Scientist: The target is regulatory protein RecX: MTNQKLFNEIFSKAANYCSKSEKCNFDIFQYLKKQDYDQEIIEAVVEKLNSENYINESRYSAAFVNDKFQFSGWGKIKIAYMLGQKQIPSSIINSSLNLIDQQEYEDQLHKILKAKIKNIKTDDKSILKEKLLRFASSRGFEIENIYKIFDILGI

The starting minibinder is: MDEFFEKYLEKFVERVRKLKKENGNLTEEELDKVFNDFLREFFFNLPSVSSGDNSDGDDSDDSPFDRLFDFFYDLMREAVRRL

Colleague: Nothing here is measured; all structures and effects on binding are computed predictions.

Scientist: Is the binder variant with Leu46Ile, Asp56Ser and Phe69Tyr predicted to bind less or more avidly than the starting design?

Colleague: Less avidly. Originally, loop residues Leu46 and Asp56 lie against target Tyr81 and near target Asp27, respectively, while Phe69 in helix 3 rests on target Ser137 and Ser138. The variant has no reliable placement, so the cause is unclear. The starting design remains the incumbent.

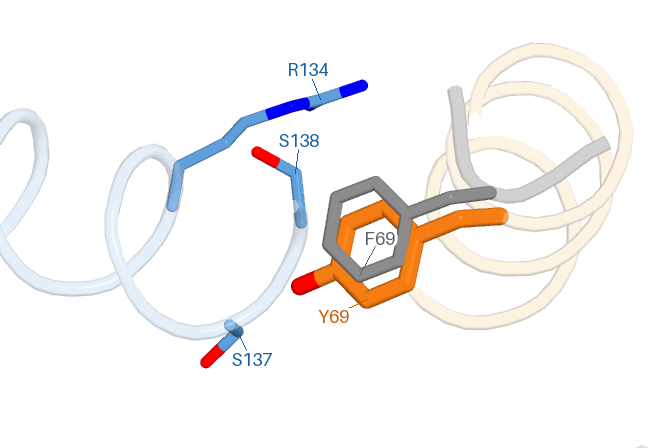
Phe69Tyr near target Arg134, Ser137 and Ser138, with the old side chain gray, the new orange and target residues blue. Dashes in these pictures mark polar contacts in a single prediction; the discussion ignores those that don't recur across predictions.

Scientist: How would binding shift with Arg40Lys and Asp53Ala?

Colleague: It is predicted to hold about level, so neither is kept. In helix 2, lysine preserves arginine's packing against target Ile77 and salt bridge to Glu144, which may explain the tolerance, though contact with target Glu142 goes. Loop position 53 makes no lasting contact either way.

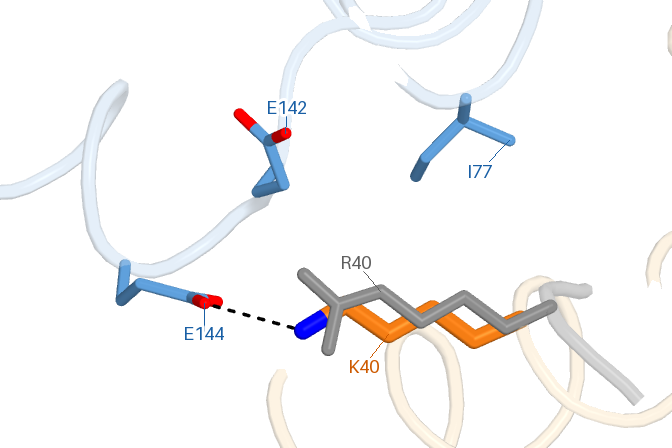
Arg40Lys beside target Ile77, Glu142 and Glu144.

Scientist: Does the variant with Asp53Ala and Arg77Glu retain less affinity than the incumbent?

Colleague: No, predicted affinity is about the same, and the incumbent stays. In helix 3, position 77 trades a salt bridge with target Glu130 for a like-charge pairing, while Ala53 gains a backbone hydrogen bond to target Gln30. The bridge may matter little, or its loss may be offset.

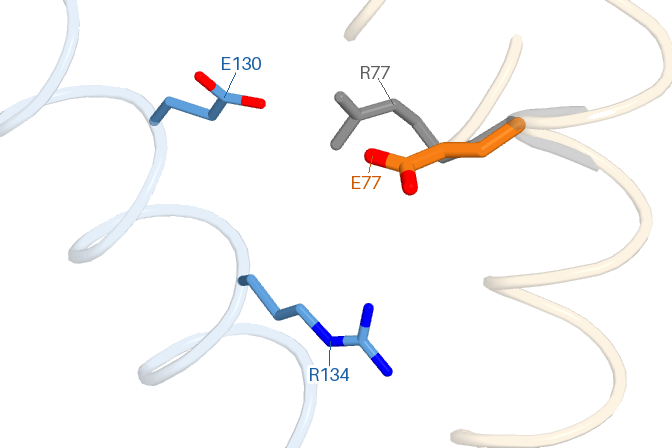
Arg77Glu with target Glu130 and Arg134.

Scientist: Would you label Leu46Met, Pro47Val and Phe65His a gain, a loss or neutral?

Colleague: A predicted loss, without a trustworthy pose. Phe65 in helix 3 normally nestles among target Ile77, Lys78, Tyr81 and Gly140, where smaller, more polar histidine may fit poorly. The loop substitutions could also contribute.

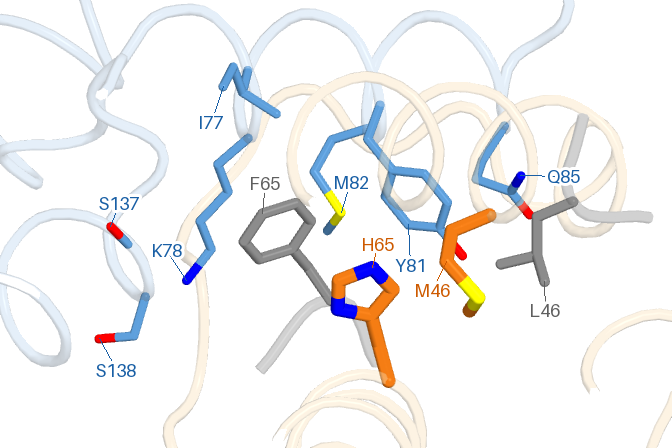
Phe65His and Leu46Met, overlaid on the earlier pose, near target Ile77, Lys78 and Tyr81.

Scientist: What happens when the binder carries Ser63Lys and Phe69Leu?

Colleague: Predicted binding deteriorates sharply, and the placement becomes uncertain. Loop residue Ser63 only grazes target Lys78, but lysine there could bring repulsion. Leucine also removes the flat ring resting on target Ser137 and Ser138. Either could be responsible.

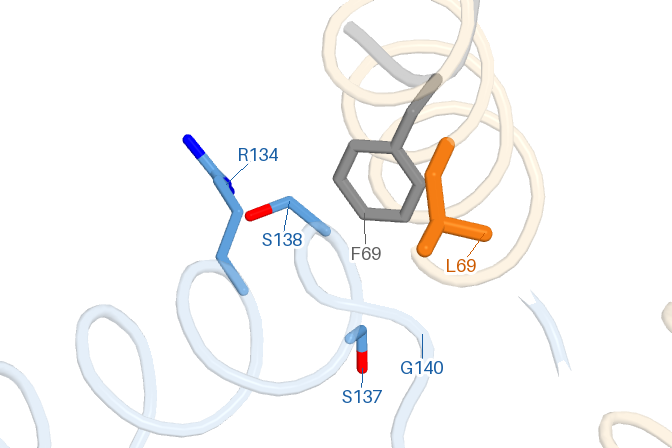
Phe69Leu near target Arg134, Ser137 and Ser138.

Scientist: Does the variant with Asn36His and Phe65Leu show enhanced affinity?

Colleague: No, predicted affinity is greatly diminished. Asn36 in helix 2 touches target Ile143 and hydrogen-bonds to its backbone. Histidine might spoil that geometry, and leucine might underfill Phe65's site, but no dependable pose shows which.

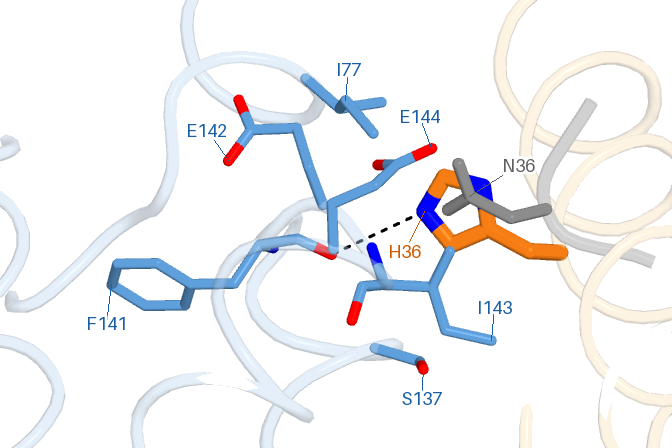
Asn36His beside target Glu142, Ile143 and Glu144.

Scientist: Would Asp58Phe with Ser63Glu bind less or more avidly?

Colleague: About equally avidly, by prediction, so neither is adopted. Loop residue Asp58 merely brushes target Trp74, whereas Phe58 reaches a patch including target Tyr60, Ala63 and Phe64. Glu63 has no steady partner. As the pose shifts, binder Asp62 gains a salt bridge to target Lys78, but contacts with target Tyr147, Ile77 and Glu130 are lost, perhaps cancelling the gains.

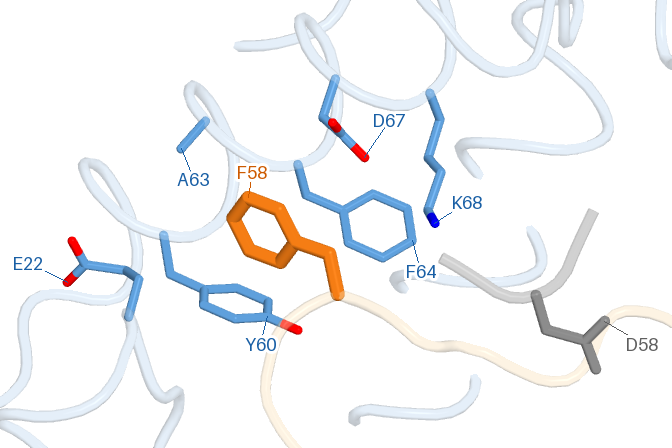
Asp58Phe near target Tyr60, Ala63 and Phe64, with the old binder overlaid on the new pose.

Scientist: How would binding shift with Pro47Phe and Asp56Glu?

Colleague: It is expected to weaken. Pro47 has no regular target contact, and glutamate keeps the negative charge that lies near target Asp27. The variant cannot be placed reliably, and the contacts do not explain the decline.

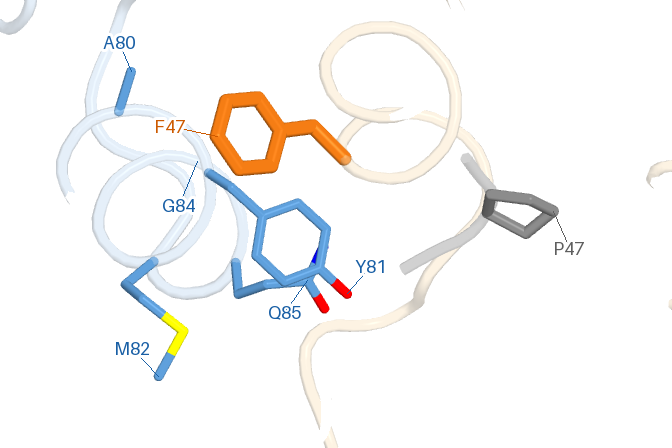
Pro47Phe, overlaid on the earlier pose, near target Tyr81, Gly84 and Gln85.

Scientist: Does the variant with Asn36Arg and Asp66Gln retain less affinity?

Colleague: Yes, far less in the prediction, with no settled pose. Glutamine removes the charge behind helix 3's salt bridge to target Lys78, and arginine may be too long to reproduce Asn36's hydrogen bond to target Ile143. Their effects cannot be separated.

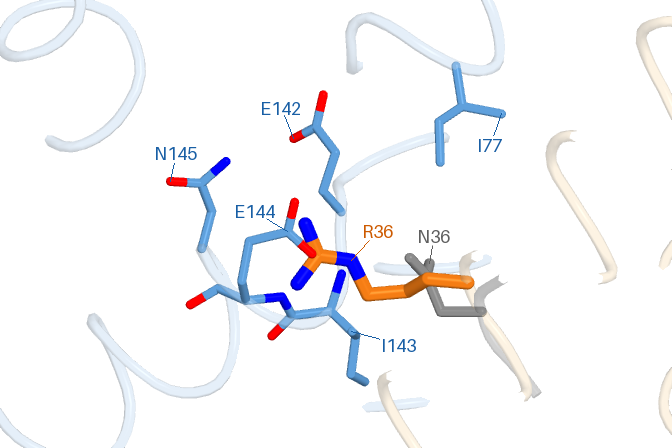
Asn36Arg, overlaid on the earlier pose, near target Glu142, Ile143 and Glu144.

Scientist: Gain, loss or neutral for Phe43Leu, Phe65Lys and Tyr73Trp?

Colleague: A large predicted loss, leaving the new contacts unknown. In the incumbent, Phe43 in helix 2 meets target Tyr81, and Tyr73 in helix 3 leans on target Arg134. Lys65 would put positive charge into a largely nonpolar site beside target Lys78, a plausible but unproven cause.

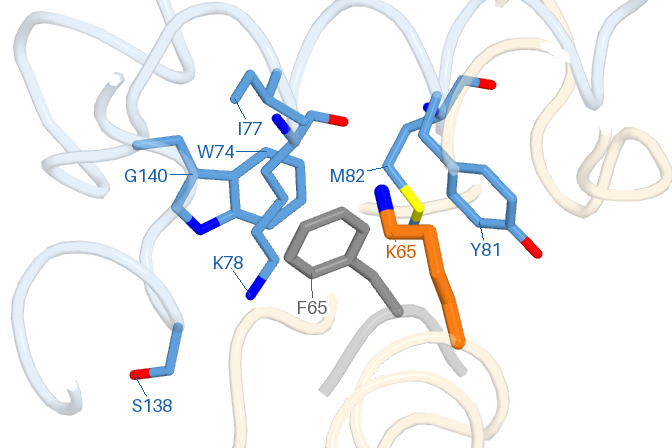
Phe65Lys, overlaid on the earlier pose, among target Ile77, Lys78 and Tyr81.

Scientist: What happens with Asp59Tyr and Phe65Leu?

Colleague: Modelled binding deteriorates severely, and no clear pose emerges. Leucine at 65 again accompanies a large drop, suggesting that hydrophobicity alone cannot replace the ring. However, loop residue Asp59's hydrogen bond to target Ser72 may also be lost.

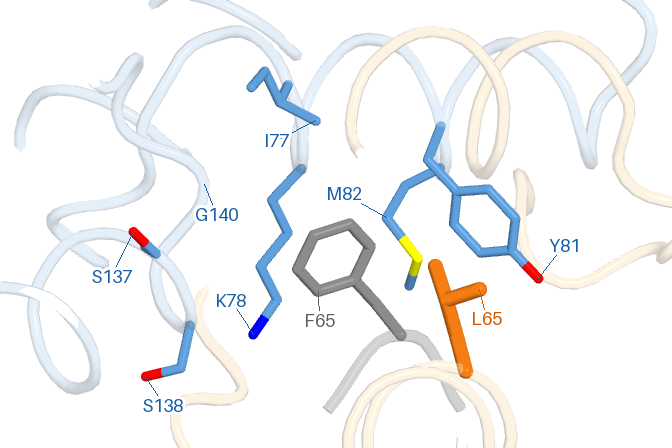
Phe65Leu, overlaid on the earlier pose, among target Ile77, Lys78, Tyr81 and Gly140.

Scientist: Do Glu29Arg and Pro47Asn enhance affinity over the incumbent?

Colleague: Yes, predicted affinity is enhanced, and this variant becomes the incumbent. In a shifted pose, Asn47 does what proline does not: it hydrogen-bonds to target Gln85 and the backbones of Tyr81 and Gln85, and touches Tyr81 and Gly84. That may anchor the loop, although Arg29 in helix 2, which keeps the contact with target Tyr147, could contribute.

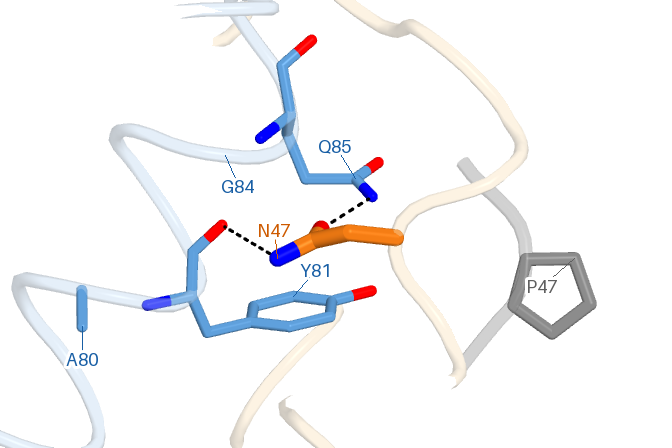
Pro47Asn near target Tyr81, Gly84 and Gln85, with the old binder overlaid on the new pose.

Scientist: With Asp32Trp and Ser63Thr added, does it bind less or more avidly?

Colleague: More avidly, by prediction, and both carry forward. Trp32 in helix 2 gives up aspartate's hydrogen bond and packing with target Tyr147, keeps target Leu133 and Ile143, and adds Arg134 and Ser137. Thr63 settles against target Lys78 and Met82. Broader nonpolar contact plausibly helps at both sites. The pose shifts again, bringing binder Glu28, Lys33 and Pro64 onto the target while Leu46 and Asn47 leave target Tyr81.

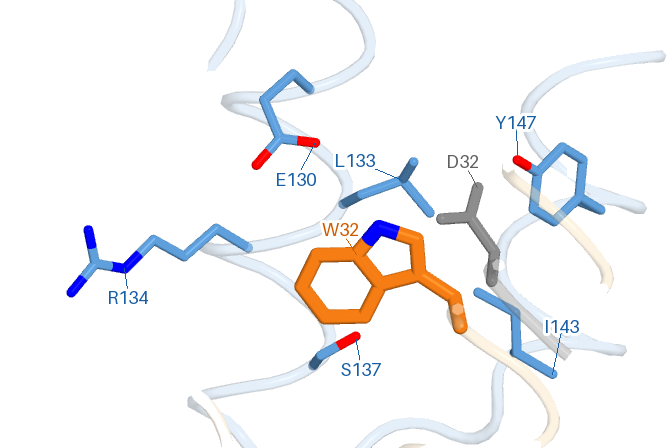
Asp32Trp among target Leu133, Arg134, Ser137, Ile143 and Tyr147.

Scientist: How would binding shift with Glu28Tyr, Asp59Gln and Phe65Gln?

Colleague: It is predicted to weaken greatly, with no credible placement. Glu28 in helix 2 touches target Leu133 near the like-charged Glu130, and Asp59 now pairs with target Lys68 as well as Ser72. Disturbing these could matter, but polar Gln65 fits the pattern of losses whenever Phe65 is replaced.

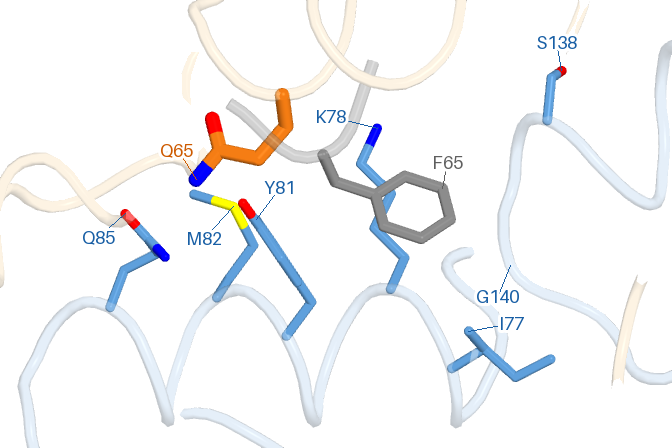
Phe65Gln, overlaid on the earlier pose, among target Ile77, Lys78 and Tyr81.

Scientist: Does the variant with Asn36Ile, Asp58Glu and Asp62Glu retain less affinity?

Colleague: No, it is predicted to hold more, and becomes the incumbent. Ile36 keeps target Ile143 as a neighbor but loses the backbone hydrogen bond and contact with Glu142, so nonpolar packing may suffice there. Neither loop glutamate engages the target steadily. Elsewhere, binder Asp70 regains a salt bridge to target Arg134, while binder Asp59 loses both partners.

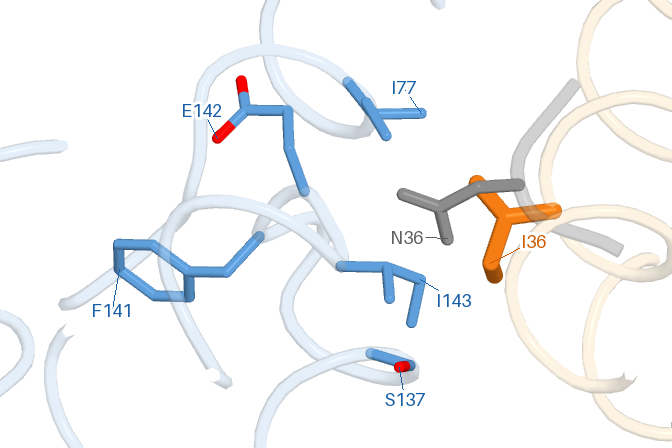
Asn36Ile beside target Glu142 and Ile143.

Scientist: Would you label Asn25Glu with Phe43Leu a gain, a loss or neutral?

Colleague: A predicted gain, and both are kept. Loop position 25 has no persistent contact before or after. Leu43 stays against target Tyr81 but loses Ile77, while binder Phe44 now reaches target Ala80 and Tyr81. The smaller side chain may make room for its neighbor, which suggests that the earlier loss involving Phe43Leu comes from its companion substitutions.

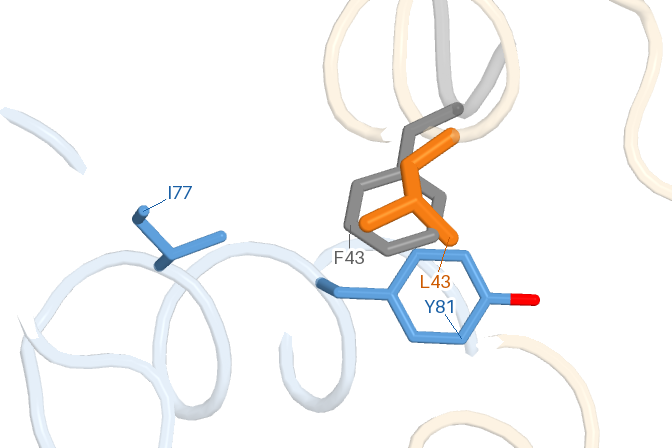
Phe43Leu beside target Ile77 and Tyr81.

Scientist: Which design is best overall?

Colleague: That one, with a confidently modelled interface and far better predicted binding than the start. It carries Asn25Glu, Glu29Arg, Asp32Trp, Asn36Ile, Phe43Leu, Pro47Asn, Asp58Glu, Asp62Glu and Ser63Thr: MDEFFEKYLEKFVERVRKLKKENGELTERELWKVFIDFLREFLFNLNSVSSGDNSDGEDSDETPFDRLFDFFYDLMREAVRRL

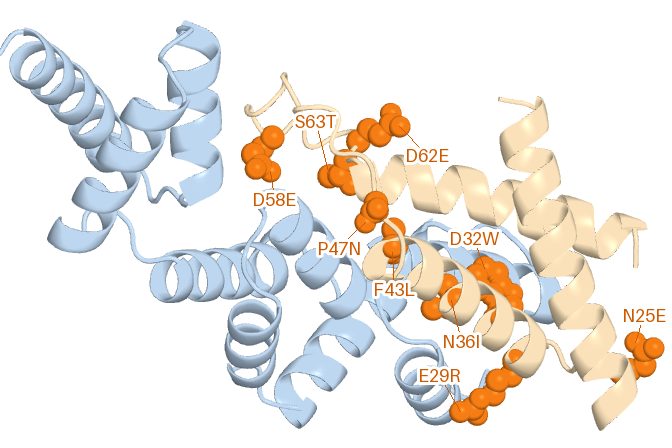
The final complex, with the target pale blue, the binder pale orange and side chains differing from the start as orange spheres.

Scientist: What does this target want from a binder?

Colleague: The predictions favor nonpolar packing from helices 2 and 3. That means Phe65 against target Ile77, Lys78 and Tyr81; Phe69 over target Ser137 and Ser138; a large aromatic at 32 and isoleucine at 36 around target Ile143; and Leu43 with Phe44 on target Tyr81. Compact Thr63 adds contact with target Met82. Complementary charges surround this core: binder Asp66, Asp70 and Lys33 pair with target Lys78, Arg134 and Glu144, respectively.

The predictions argue against replacing Phe65 or Phe69 and, more tentatively, against lysine at 63, histidine or arginine at 36, and neutralizing Asp66. Because every variant combines substitutions, each of these preferences remains an inference.